The target was a ribbon-helix-helix domain-containing protein from Alphaproteobacteria.

Target sequence: MTAFSDSSRQTYAPGRVSADALDPTRLVKRSVVVAGHRTSVSLEDAFWSELRRVATARRCSINALIAEVDEGRSGNLSSAIRVFLLLNRVKDE

Starting minibinder sequence: SPFDELDRVAAAMFYVLRLPMSARVMRKMKALIRASKEVTARIRREHGGTRRYRESLRLFEALKDERKVFRRKIRAYAAANGVEADVDGDDD

This is the structural model for those sequences.
């Protein structure tokens, strides 16, 4: 897909400009509050999308979900979030 | 940085797993299996024993599990479509 900068989803996103044909590996930095401290979390769009889906399914905020991951982590927060989402996805398969 | 590459590969694998199987997706999965193994081996070789390496171990294991899922999906697709899977053997 040579026009893939915004069209990697051409078949399921038929030439559309909506959703901006996001690169799922594009790193996106967002500020979140965890345990009363503002911190920055950098995650690829594919992971931000899954965080939103999981938070919605659990009826909690993304911040609440990230705080849960932060409580149990043994490495940096972004890495812990990626692991959490990967393991959660494999379990649901 | 190879750690940035690791993160990008993880994101790509996570994304590709959600796509309907097709010949194109199968080829992408095969490439990602190789890429994840290569970047993990590179980090172990170049940064083994470091704190940054130790912090990546859980992600390495998650990607190993993801590769197993990829191999299962590839084999199922290949069988259903009368083509060779032609994937690496298990990581074990």
């Amino acid at each position: 897909m040579t026009a893939f900068s915004d069209s990697s989803r051409q078949t399921y996103a038929p030439g559309r400009v909506s959703a901006d044909a996001l690169d799922p590996t594009r790193l996106v930095k967002r500020s979140v509050v965890v345990a009363g401290h503002r911190t920055s979390v950098s995650l690829e769009d594919a992971f931000w999308s899954e965080l939103r889906r999981v938070a919605t399914a659990r009826r909690c905020s993304i911040n609440a979900l990230i705080a849960e991951v932060d409580e149990g982590r043994s490495g940096n927060l972004s890495s812990a979030i990626r692991v959490f989402l990967l393991l959660n996805r494999v379990k649901d398969e | 940085s190879p750690f940035d590459e690791l993160d990008r590969v993880a994101a790509a694998m996570f994304y590709v797993l959600r796509l309907p199987m097709s010949a194109r997706v199968m080829r992408k999965m095969k490439a990602l299996i190789r890429a994840s193994k290569e970047v993990t081996a590179r980090i172990r070789r170049e940064h083994g024993g470091t704190r940054r390496y130790r912090e990546s171990l859980r992600l390495f294991e998650a990607l190993k599990d993801e590769r197993k899922v990829f191999r299962r999906k590839i084999r199922a697709y290949a069988a259903a479509n009368g083509v060779e899977a032609d994937v690496d053997g298990d990581d074990d």

All structures and effects on binding described here were computed, so they are plausible estimates rather than measurements.

The first variant changed tyrosine 15 to arginine in helix 1 of the binder and was predicted to diminish binding sharply. Tyr15 had rested against target Pro24, whereas the arginine variant could not be placed reliably on the target. An aromatic ring stacks well against proline, and a flexible, charged chain was probably a poor substitute. The starting sequence remained the working design.

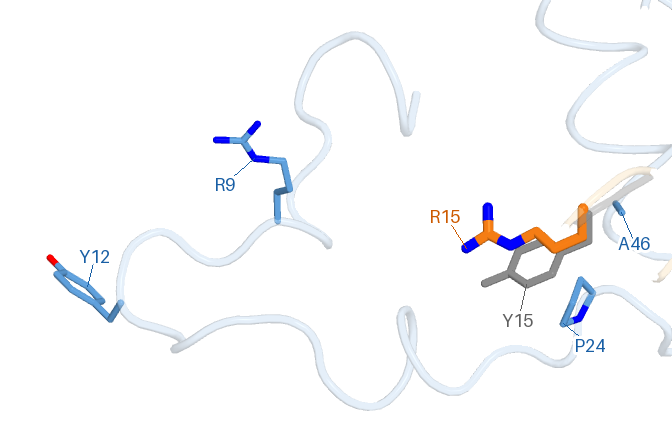
Tyrosine 15 to arginine, with the old side chain in gray, the new one in orange and target Arg9, Tyr12, Pro24 and Ala46 in blue. The close-ups each come from a single predicted structure, whose polar contacts are dashed; the text counts only contacts that most of the models share.

Changing alanine 62 to aspartate, in helix 3, was expected to reduce affinity greatly. Ala62 had sat against target Leu86, and no dependable binding mode emerged after the substitution. Burying a carboxylate against leucine would strip it of water without supplying a partner, which may explain the loss.

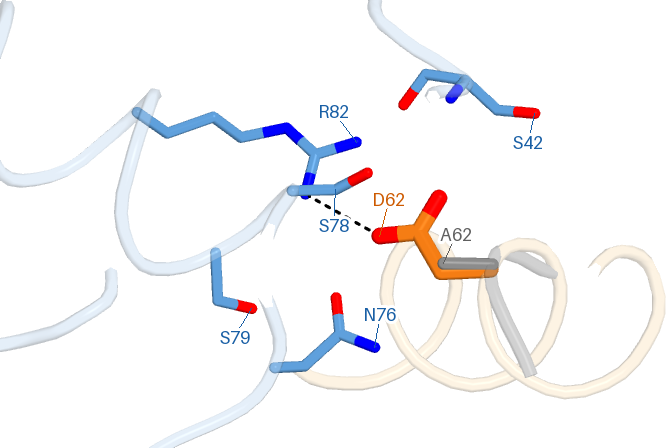
Alanine 62 to aspartate, with the old binder laid onto the new pose near target Ser42, Asn76, Ser78, Ser79 and Arg82.

A variant taking phenylalanine 14 to glycine in helix 1 underperformed in silico. The ring had nestled among target Ala46, Phe47, Glu50, Leu85, Leu86 and Arg89, and without it the binder's placement became uncertain. Glycine presumably left this largely hydrophobic pocket empty and may also have loosened the helix.

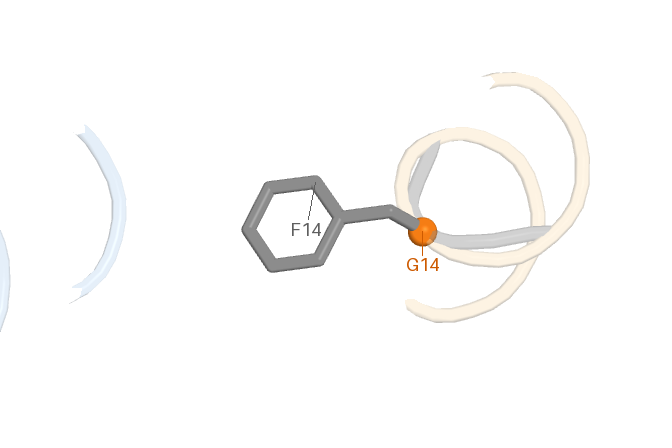
Phenylalanine 14 to glycine, with the old binder laid onto the new pose and no target residue near enough to be drawn.

The substitution of alanine 11 to valine, also in helix 1, was predicted to diminish binding severely. Ala11 had fitted against target Thr25, Glu44 and Phe47, while the valine variant gave no well-defined complex. The space probably had room for little more than a methyl group.

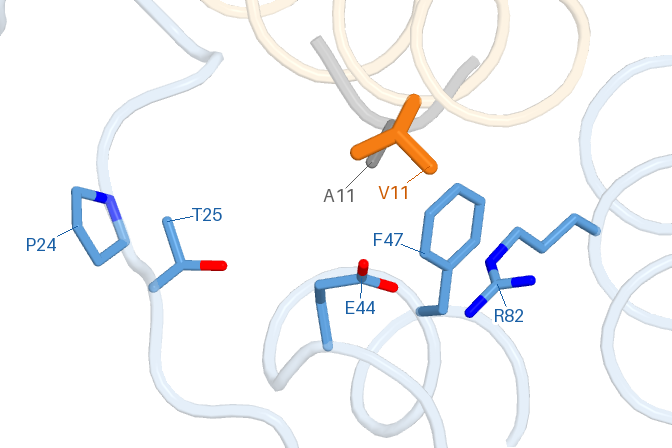
Alanine 11 to valine, beside target Pro24, Thr25, Glu44, Phe47 and Arg82.

Converting tyrosine 15 to methionine gave a variant that underperformed by a wide margin in silico. With the ring that had met target Pro24 gone, the binder had no reliable orientation. Since arginine had also fared badly, the site seemed to need the shape of tyrosine, which a flexible chain could not supply even when nonpolar.

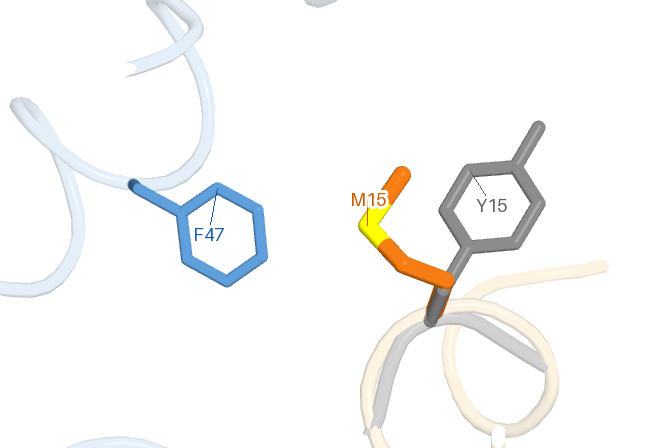
Tyrosine 15 to methionine, with the old binder superimposed on the new pose near target Phe47.

Changing leucine 17 to aspartate in helix 1 was expected to leave affinity about the same. Leu17 had only grazed target Arg89 and Glu93, whereas Asp17 lay against Arg89 and formed a salt bridge with it. The cost of desolvating aspartate, or its poor fit to a helix, may have offset that pairing. The substitution was not kept.

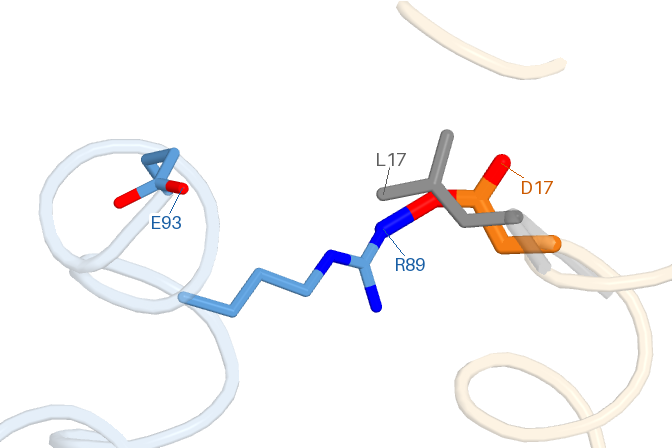
Leucine 17 to aspartate, next to target Arg89 and Glu93.

The variant changing leucine 17 to alanine outperformed the working design in silico. Ala17 made only glancing contact with target Arg89, but binder Glu66 in helix 3 gained a salt bridge to that arginine. A small, helix-favoring side chain may have given Arg89 room to settle against the binder. Ala17 was carried forward in the new working design.

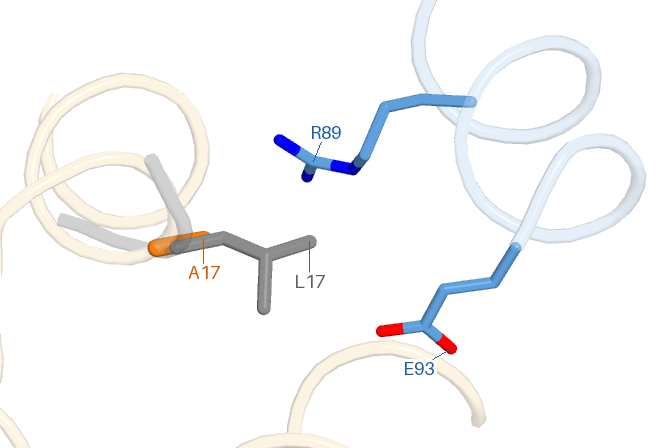
Leucine 17 to alanine, next to target Arg89 and Glu93.

In helix 2, changing lysine 28 to glutamate was predicted to have little effect on binding. Lys28 had made no consistent contact with the target. In a shifted pose, Glu28 formed hydrogen bonds to target Tyr12 and the backbone of target Gly15. These bonds may merely have replaced ones to water, and lysine was retained.

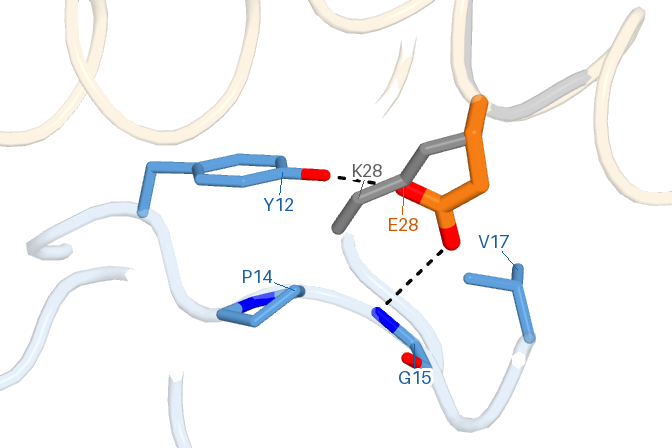
Lysine 28 to glutamate, with the old binder laid onto the new pose near target Tyr12, Pro14, Gly15 and Val17.

The substitution of phenylalanine 14 to tryptophan was expected to reduce affinity sharply. Phe14 had occupied the pocket around target Phe47, Leu85 and Leu86, and no trustworthy arrangement was found with the larger ring. Together with the glycine result, this suggested a pocket that needed filling but could not accommodate an indole.

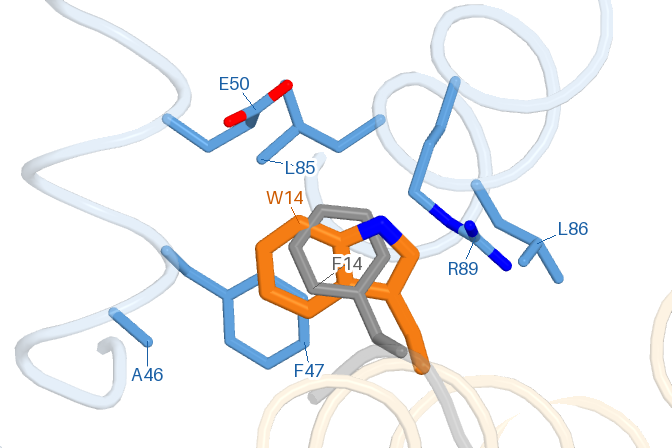
Phenylalanine 14 to tryptophan, among target Ala46, Phe47, Glu50, Leu85, Leu86 and Arg89.

A variant converting leucine 59 to valine in helix 3 underperformed badly in silico. Leu59 had leaned on target Val83, and the docking became uncertain once it was shortened. Valine is also hydrophobic, so its shorter reach or its lower helix propensity was the likelier cause.

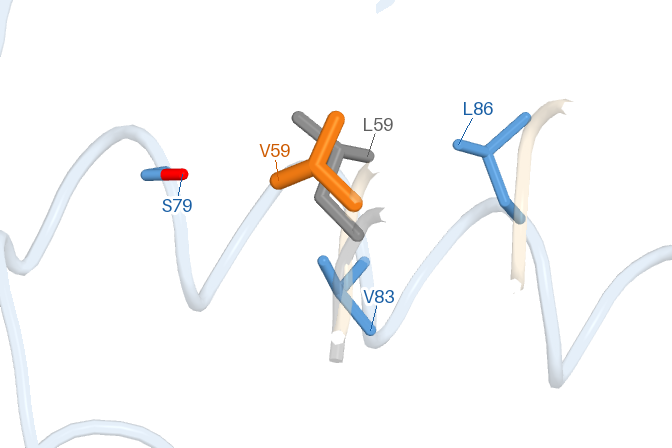
Leucine 59 to valine, near target Ser79, Val83 and Leu86.

Changing glutamate 66 to methionine, in helix 3, was predicted to boost binding greatly. The salt bridge to target Arg89 gave way to packing of Met66 against both Arg89 and Val90. Relative to the working design, binder Ala17, Leu63 and Val69 gained packing against target Arg89, Leu86 and Val90, respectively, while binder Glu55 lost its contact with target Gly75. A flexible nonpolar chain can cover both a valine and the aliphatic stem of an arginine, which apparently suited this patch better than a charge pair. Met66 joined Ala17 in the working design.

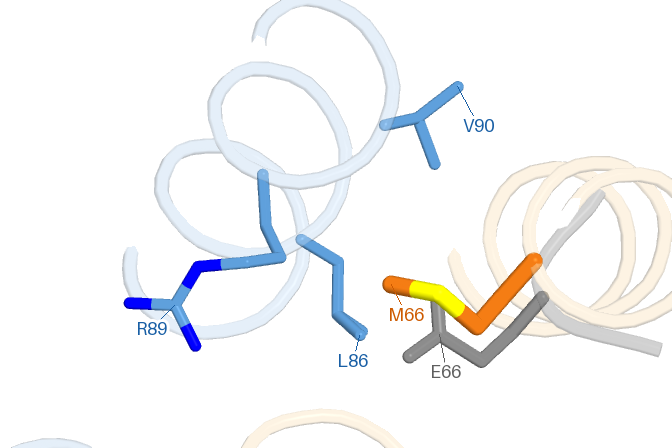
Glutamate 66 to methionine, beside target Leu86, Arg89 and Val90.

The neighboring substitution, aspartate 65 to tryptophan, performed on a par with the working design in silico. Both side chains lay against target Val90, and the large ring found no additional partner. Extra hydrophobic bulk seemed to offer little here, and Asp65 stayed.

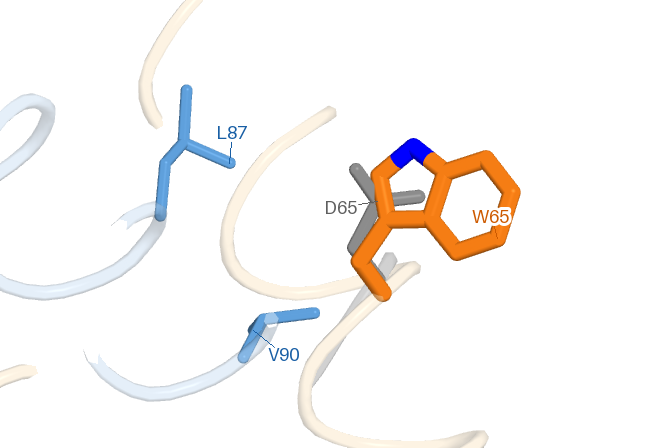
Aspartate 65 to tryptophan, near target Leu87 and Val90.

No appreciable change in affinity was expected from converting arginine 58 to asparagine in helix 3. Asn58 preserved the contact that Arg58 had made with target Val83, suggesting that neither the charge nor the length of arginine was essential. The working design was unchanged.

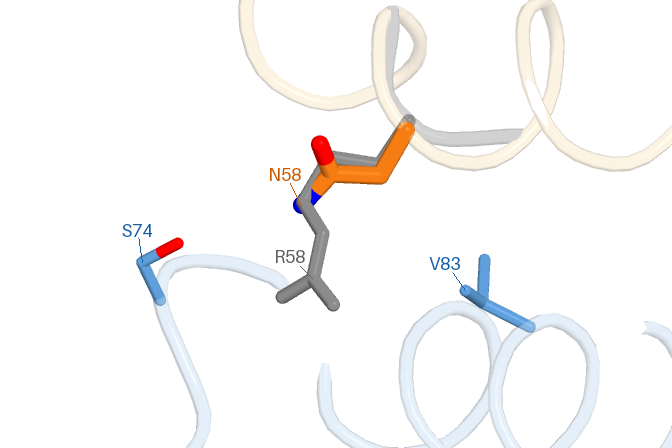
Arginine 58 to asparagine, near target Ser74 and Val83.

The variant taking lysine 28 to alanine roughly matched the working design in silico and was not adopted. Neither residue engaged the target in a lasting way, so trimming the side chain probably removed nothing that the interface used.

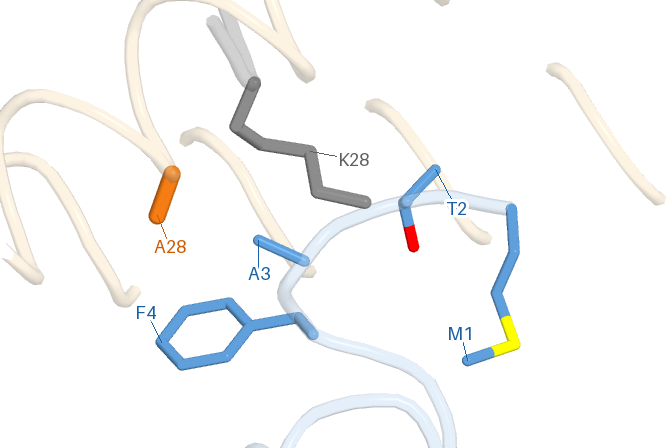
Lysine 28 to alanine, with target Met1, Thr2, Ala3 and Phe4.

Changing arginine 24 to threonine, also in helix 2, was predicted to leave binding essentially unaltered. The position lacked a stable partner on the target both before and after, consistent with a site outside the main interface. Arg24 was retained.

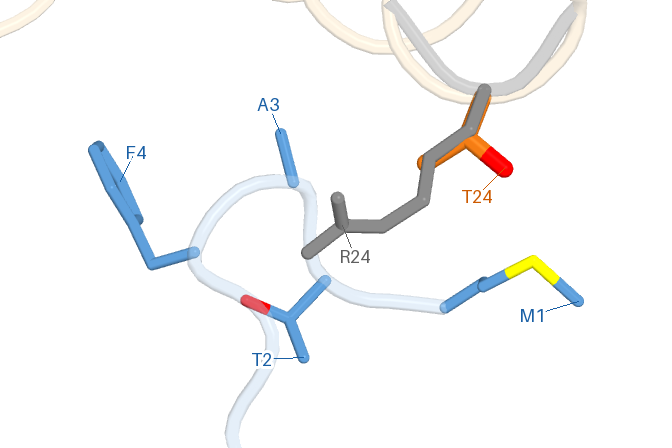
Arginine 24 to threonine, with target Met1, Thr2, Ala3 and Phe4.

In helix 1, the substitution of arginine 18 to serine was expected neither to enhance nor to reduce affinity. Arg18 had formed a salt bridge with target Glu50 and rested on target Arg89, but it also sat close to the positive charges of target Arg53 and Arg89. Ser18 only brushed Arg89, and binder Val69 gained a contact with target Glu93. Lost attraction and relieved repulsion may have roughly cancelled, and the working design kept arginine.

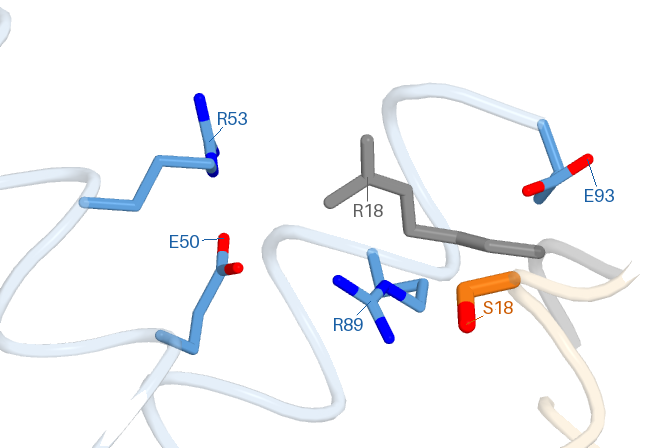
Arginine 18 to serine, near target Glu50, Arg53, Arg89 and Glu93.

Converting lysine 28 to leucine made little difference in silico. Where lysine had lacked a regular partner, Leu28 lightly touched target Ala3, and binder Ala12 came to lie against target Phe4. These contacts involved the target's amino terminus, which may have been too mobile to offer much support. The variant was set aside.

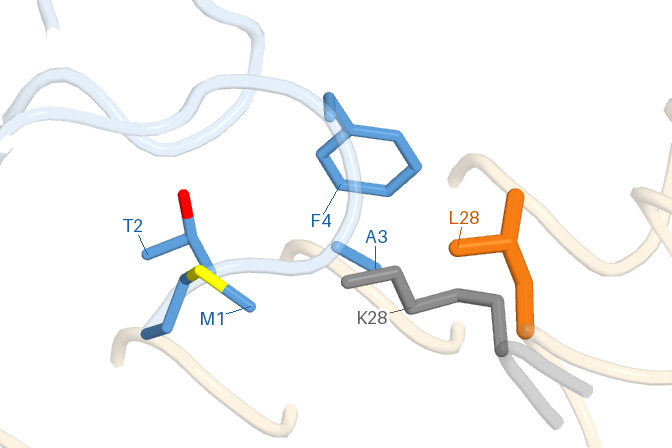
Lysine 28 to leucine, with target Met1, Thr2, Ala3 and Phe4.

Changing alanine 17 to histidine was predicted to diminish binding severely. Ala17 had been seated against target Arg89 in the working design, and the histidine variant could not be positioned with confidence. The ring probably crowded that arginine, in keeping with the earlier advantage of alanine over the larger leucine and aspartate.

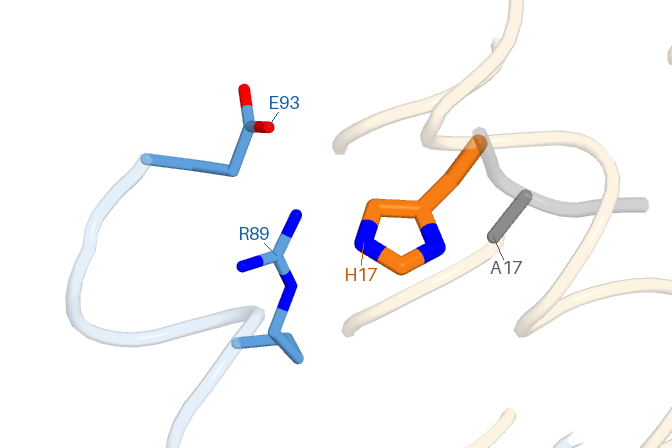
Alanine 17 to histidine, next to target Arg89 and Glu93.

A variant taking arginine 24 to isoleucine was expected to have much the same affinity as the working design. Like arginine and threonine, isoleucine made no persistent contact with the target, so side-chain chemistry appeared to matter little here. It was not carried forward.

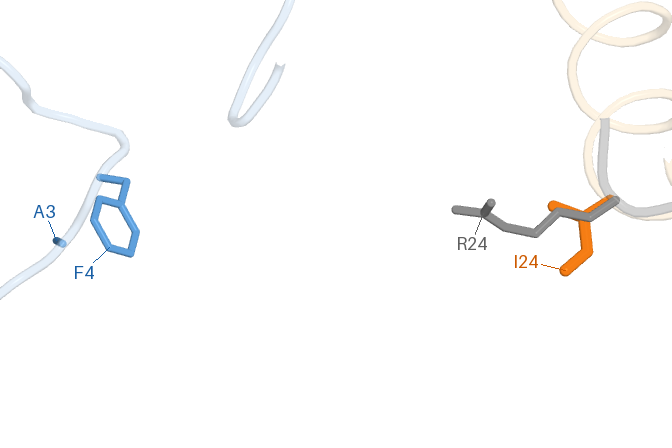
Arginine 24 to isoleucine, with target Ala3 and Phe4.

The best design overall combined leucine 17 to alanine with glutamate 66 to methionine. It far outperformed the starting design in silico, and its interface was predicted with confidence.

Final sequence: SPFDELDRVAAAMFYVARLPMSARVMRKMKALIRASKEVTARIRREHGGTRRYRESLRLFEALKDMRKVFRRKIRAYAAANGVEADVDGDDD

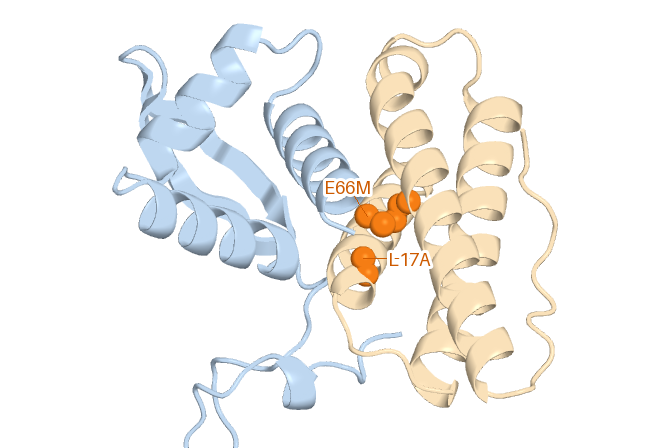
The whole final complex, with the target in pale blue, the binder in pale orange and the side chains that differ from the start as orange spheres.

Taken together, the predictions favored a binder whose helices 1 and 3 fitted closely over the target's nonpolar surface. Helix 1 needed a small Ala11 against target Thr25, Glu44 and Phe47, the ring of Phe14 in the pocket around target Phe47, Leu85 and Leu86, aromatic Tyr15 on target Pro24, and a small Ala17 beside target Arg89. Helix 3 did best with Leu59 reaching target Val83, a small, uncharged Ala62 against target Leu86 and Leu87, and flexible, nonpolar Met66 across target Arg89 and Val90. Salt bridges from binder Asp7 to target Arg82 and from binder Lys73 to target Glu93 accompanied this core, although no variant tested them.

The predictions disfavored added bulk at binder positions 11 and 17, an emptied or overfilled pocket at 14, flexible replacements for the ring at 15, a shorter branched chain at 59 and a negative charge at 62. The substitutions tried at binder positions 18, 24, 28, 58 and 65 made little difference, and new polar contacts did not by themselves ensure better predicted binding.